# Designing a nanobody against a Brevundimonas helix-turn-helix transcriptional regulator

Target sequence: MDVSALRQELGLSLGEFAAKVGLTSRGHMSEIERGLTQPSVRVAIEIEKLSAGRLPAASLNDDVALIEKFRGLQ

Starting nanobody, numbered sequentially along the chain: QVQLVESGGGLVQAGGSLRLSCAASGSISGVKSMGWYRQAPGKQRELVAAITRSGLILYADSVKGRFTLSRDNAKNTVYLQMNSLKPEDTAVYYCNVYNDGDYWGQGTQVTVSS

Every structure and binding effect here is a computer prediction, not a measurement.

## L56->F

Does binding survive L56->F intact? Yes, and it is predicted to improve. In the binder's CDR2, leucine lies against the target's D63 and I67. Phenylalanine keeps both contacts and also reaches target L66, so the larger ring probably buries more of this hydrophobic helix face. This design becomes the running best.

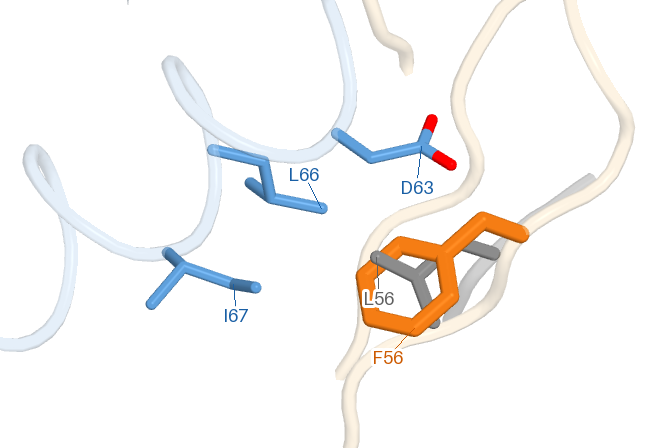
L56->F beside target D63, L66 and I67, with the old side chain gray, the new one orange and target residues blue. Throughout, dashed lines are the polar contacts of just the one model drawn; the discussion ignores those that don't recur across predictions.

## S54->A

Real talk, is S54->A bad news for binding? Yes, predicted binding suffers. The CDR2 serine hydrogen-bonds to target D63, whereas alanine has no hydroxyl and only grazes that residue. Leaving the carboxylate without this partner is the likely cost, and S54 stays.

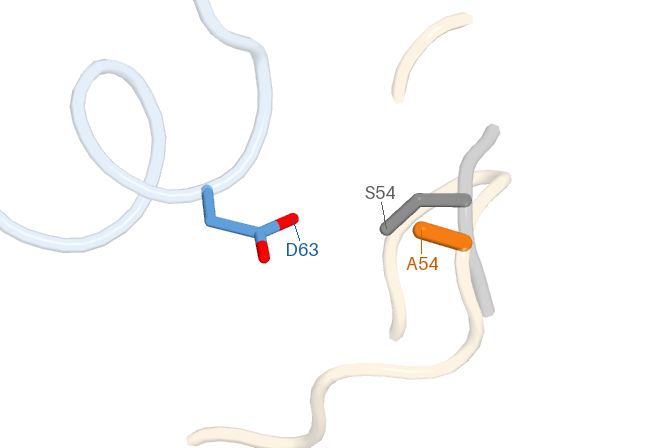
S54->A beside target D63.

## A50->G + F56->V

Does A50->G + F56->V bring about stronger binding than that of the running best? No, modelled binding weakens sharply. Both mutations shrink CDR2 side chains. Glycine gives up alanine's contact with target L66, merely skimming it and F70, while valine keeps D63 but loses L66 and I67. Binder L47 gains a contact with target K69, which apparently cannot make up for the thinner hydrophobic cover. Neither mutation is kept.

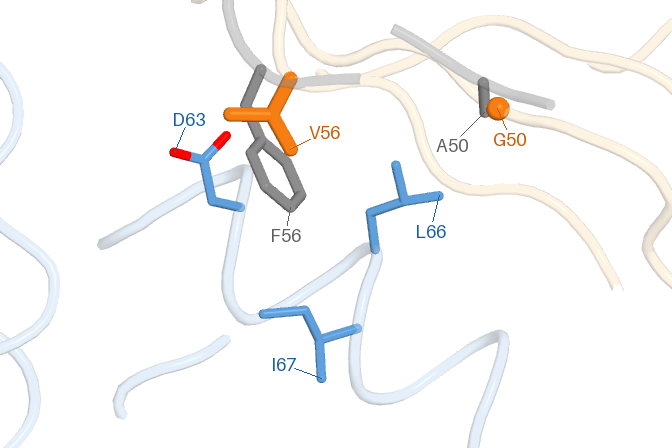
A50->G + F56->V with target D63, L66 and I67.

## R53->S + N99->K

Does binding come through R53->S + N99->K intact? Yes, and the prediction is that it strengthens. In CDR2, arginine's salt bridge to target D62 becomes a hydrogen bond from serine. Position 99 in CDR3 has no lasting contact with the target before or after. A short side chain may be easier to hold in place than a flexible arginine, but the contacts alone do not explain the gain, and neither mutation can claim it. Both enter the running best.

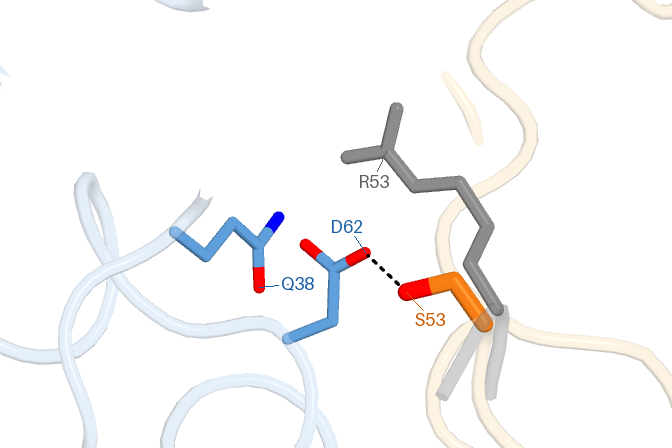
R53->S near target Q38 and D62.

## S33->T + D102->N

Is S33->T + D102->N bad news for binding? Yes, computed binding suffers badly. Threonine in CDR1 only brushes target L66, as serine does. In CDR3, asparagine reduces the salt bridge with target K69 to a hydrogen bond, and binder Y98 loses its contact with that lysine. Removing K69's negative partner is a plausible cause, though the mutations are not tested separately. Both are dropped.

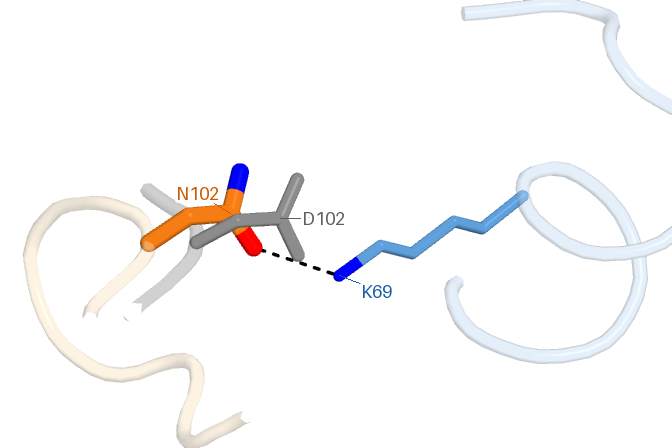
D102->N beside target K69.

## S33->D

Does S33->D yield stronger binding than that of the running best? No, predicted binding is about the same. Serine hardly reaches target L66, while aspartate forms a salt bridge with target K69. That lysine, however, loses its hydrogen bond with binder Y37, its contact with Y98 and its salt bridge with D102. It seems to swap partners for no net gain, and the running best keeps S33.

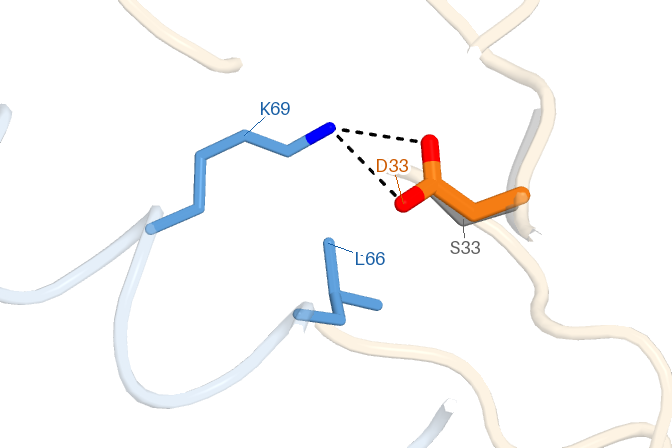
S33->D with target L66 and K69.

## S54->Y + L58->D

Does binding survive S54->Y + L58->D? No, it is predicted to weaken greatly. The design cannot be placed reliably on the target, so its contacts are unknown. In the running best, CDR2's S54 hydrogen-bonds to target D63 and L58 rests against L66 and F70. A charge beside those hydrophobic residues would be costly, and tyrosine may be too bulky to stand in for serine. The pair is discarded.

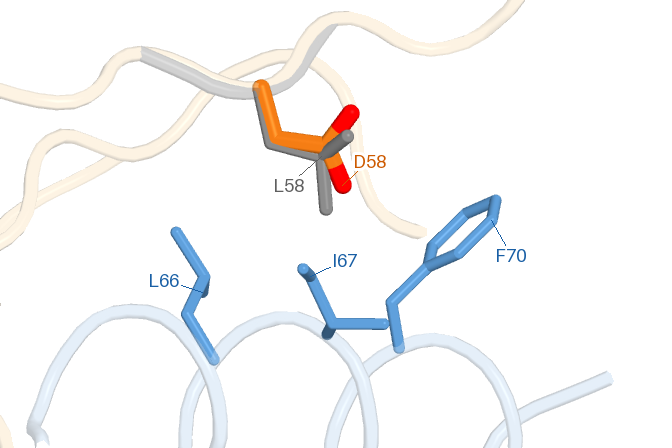
L58->D laid onto the earlier design's pose, with target L66, I67 and F70.

## S33->A + T52->S

Honestly, is S33->A + T52->S bad news for binding? No, the predicted news is neutral. Alanine at 33 sits more firmly against target L66. Serine at 52, in CDR2, keeps threonine's contact and hydrogen bond with D63 but lets go of D62 and L66.

Elsewhere, binder S53, L58 and Y98 gain contacts with target D62, I67 and A65 respectively, while F56 loses L66. Gains and losses appear to cancel, and the running best is unchanged.

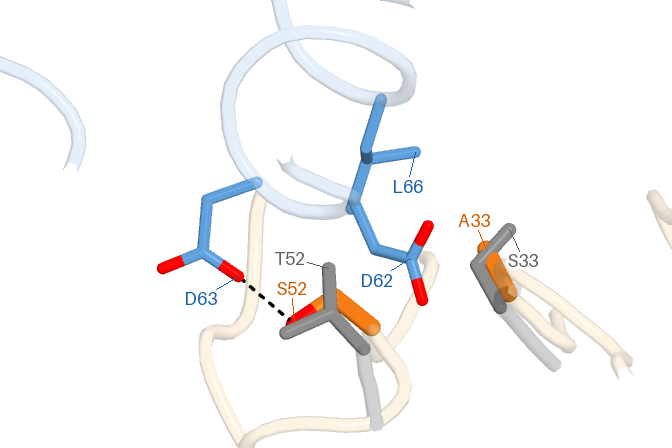
S33->A + T52->S with target D62, D63 and L66.

## V31->L + T52->Y

Does V31->L + T52->Y bring about stronger binding than the running best offers? No, binding is expected to be far weaker, and no dependable complex emerges. V31 in CDR1 only skims target D62, but T52 nestles among D62, D63 and L66 and hydrogen-bonds to D63. Tyrosine may not fit that space, although a role for the leucine cannot be excluded. Neither carries forward.

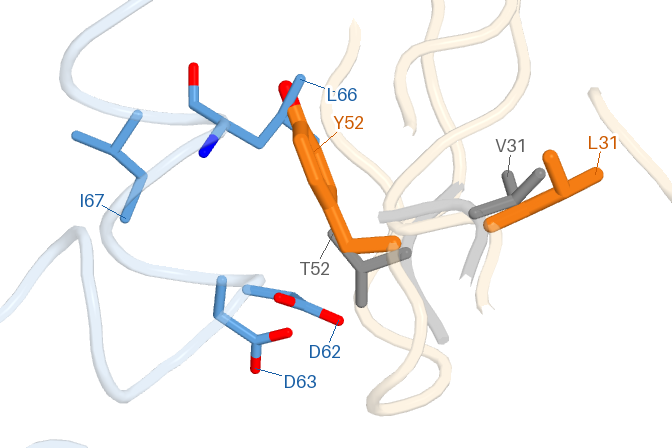
V31->L + T52->Y laid onto the earlier design's pose, with target D62, D63, L66 and I67.

## S53->Q + L58->N

Does binding stay intact after S53->Q + L58->N? No, it falls steeply in the prediction. Glutamine loses serine's hydrogen bond to target D62 and finds no stable replacement. Asparagine still meets target F70 but loses L66, and its polar amide is a poor match for that oily surface. Either CDR2 mutation could contribute, and both are dropped.

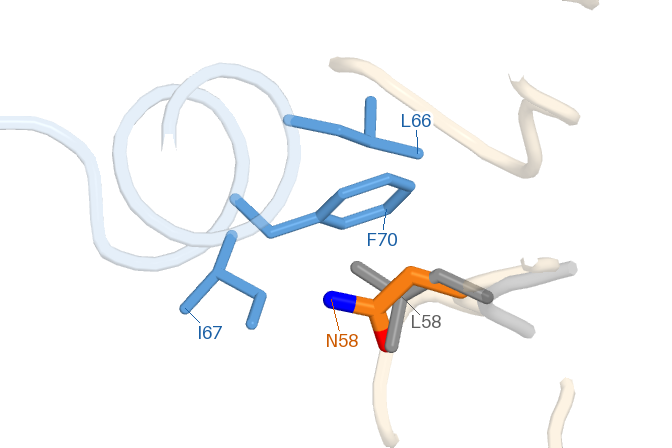
L58->N with target L66, I67 and F70.

## S54->F

Real talk, does S54->F spell trouble for binding? Yes, modelled binding suffers. The ring touches target Q38, D62 and D63, but these are polar residues, and it cannot supply serine's hydrogen bond to D63. Together with the alanine result, this suggests that the hydroxyl matters more here than added contact area. S54 stays.

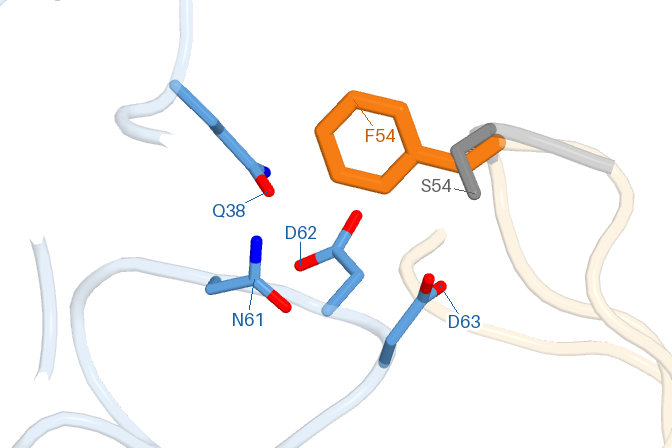
S54->F with target Q38, N61, D62 and D63.

## A50->Y + Y98->I

Does A50->Y + Y98->I produce stronger binding than that of the running best? No, predicted binding weakens severely, and the binder's placement is uncertain. A50 normally sits against target L66, where tyrosine may find too little room. Isoleucine replaces the CDR3 ring that lies along target K69 and offers nothing to the lysine's charge. Their separate effects are unknown, and neither is kept.

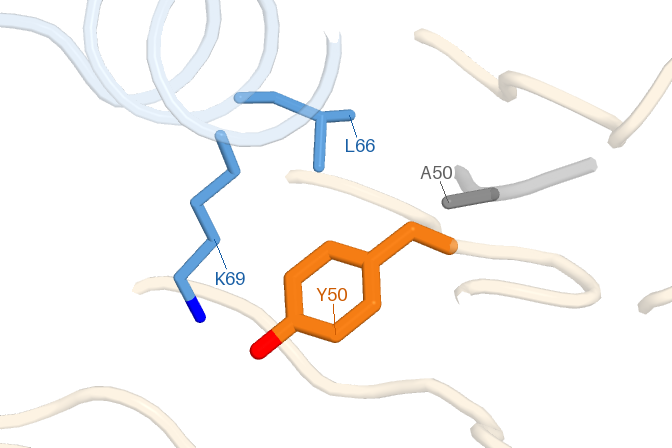
A50->Y with target L66 and K69.

## T52->I + Y98->D

Does binding survive T52->I + Y98->D intact? No, it is computed to be much weaker, with no trustworthy bound structure. Isoleucine is larger than threonine and lacks the hydroxyl that bonds to target D63. Aspartate removes the ring beside target K69, though its charge could suit a lysine. That makes position 52 the likelier problem, without proving it. The running best stands.

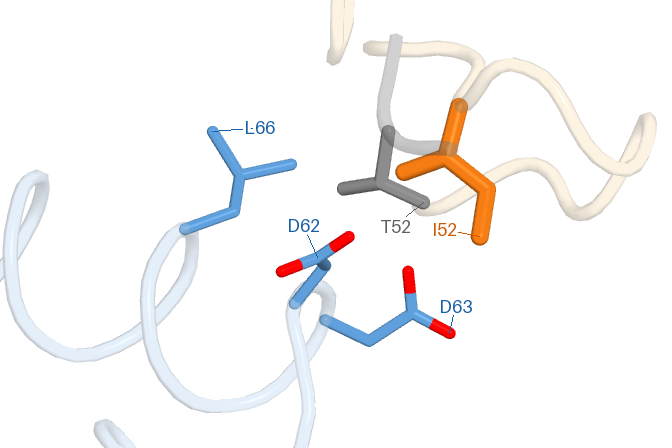
T52->I with target D62, D63 and L66.

## S33->D + Y98->D

Is S33->D + Y98->D bad news for binding? No, good news: predicted binding rises. In place of a faint touch on target L66 and a ring against K69, the two aspartates each form a salt bridge with K69. Binder Y37 and D102 lose their bonds to that lysine, while L58 gains contact with target I67.

Because S33->D alone is neutral, Y98->D makes the difference when D33 is present, probably by giving K69 a second acidic partner. This design becomes the running best.

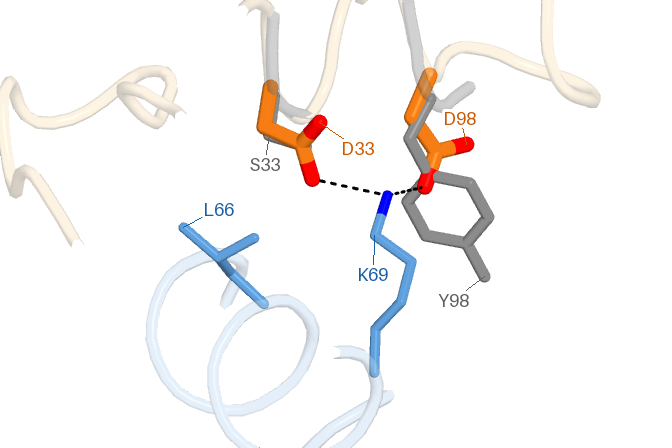
S33->D + Y98->D with target L66 and K69.

## K32->N + D33->W

Does K32->N + D33->W bring about stronger binding than that of the running best? No, modelled binding drops a long way. In CDR1, asparagine still touches target D62 but lacks lysine's complementary charge. Tryptophan spreads over target A65, L66 and K69 at the price of aspartate's salt bridge. Binder D102 regains its bridge to K69, but S53 loses its hydrogen bond to D62. The extra bulk seems a poor trade for the polar interactions, and both mutations are dropped.

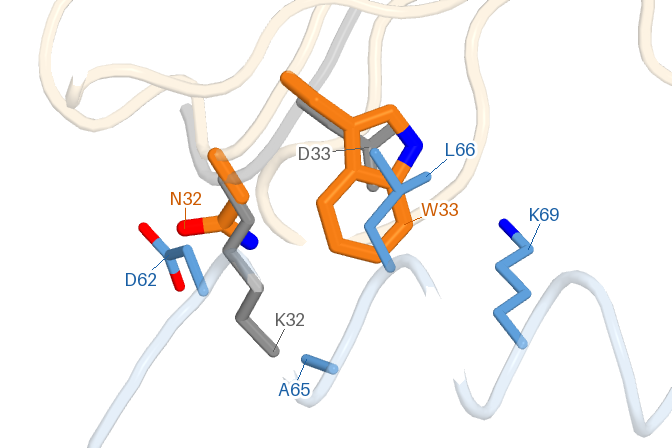
K32->N + D33->W with target D62, A65, L66 and K69.

## L58->F

Does binding come through L58->F intact? No, it is predicted to weaken. Leucine contacts target L66, I67 and F70, whereas phenylalanine retains only L66 and F70. Both are hydrophobic, so shape probably matters, with the branched chain fitting better than a flat ring. L58 stays.

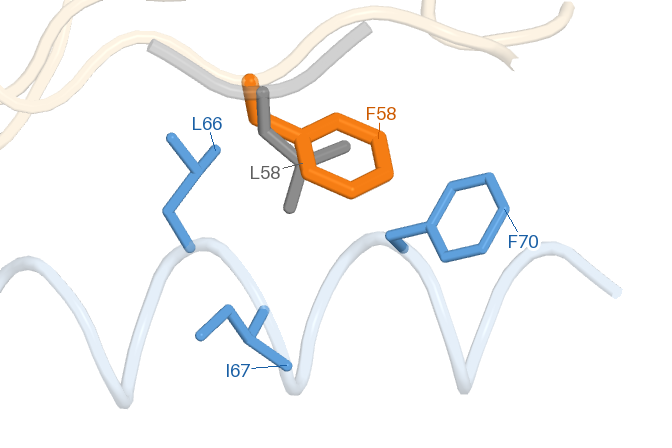
L58->F with target L66, I67 and F70.

## F56->H

Real talk, is F56->H bad news for binding? Yes, computed binding suffers. Histidine keeps the contact with target D63 but loses L66 and I67. Its smaller, more polar ring presumably covers this hydrophobic patch less well, so F56 stays.

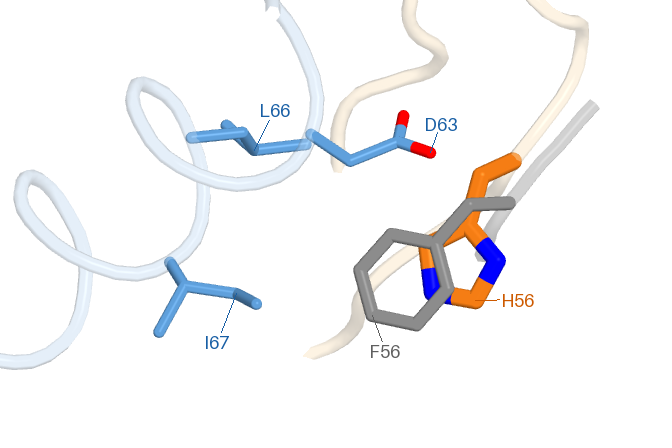
F56->H with target D63, L66 and I67.

## The best design and what the target wants

The best design carries S33->D + R53->S + L56->F + Y98->D + N99->K. It is predicted to bind far better than the starting nanobody, though its modelled interface is only moderately certain.

Final sequence: QVQLVESGGGLVQAGGSLRLSCAASGSISGVKDMGWYRQAPGKQRELVAAITSSGFILYADSVKGRFTLSRDNAKNTVYLQMNSLKPEDTAVYYCNVDKDGDYWGQGTQVTVSS

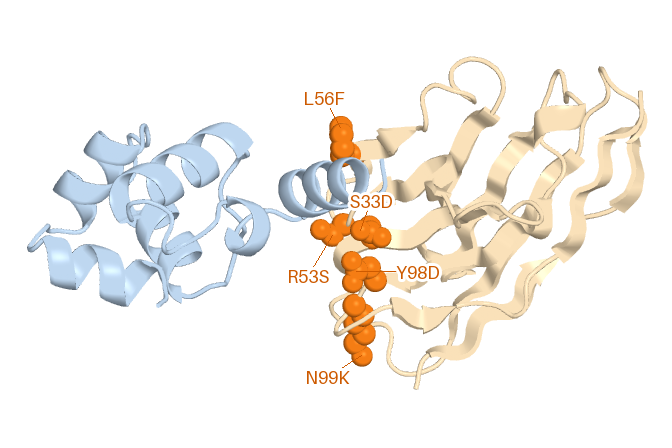
The whole final complex, with the target pale blue, the binder pale orange and side chains that differ from the start as orange spheres.

What does this target want from a binder? The predictions favor hydrophobic cover for its helical L66, I67 and F70: phenylalanine at binder position 56 and leucine at 58, supported by A50 and framework L47. For target D62 and D63, they favor small hydroxyl side chains at binder positions 52, 53 and 54, with K32 alongside D62. For target K69, they favor aspartates at binder positions 33 and 98 together.

The predictions argue against losing the hydroxyl at 54, putting a smaller or polar side chain at 56, and replacing leucine at 58. Bulky residues at 33, 50 or 52 and removal of an acidic partner of K69 also look risky, though that evidence comes only from paired mutations.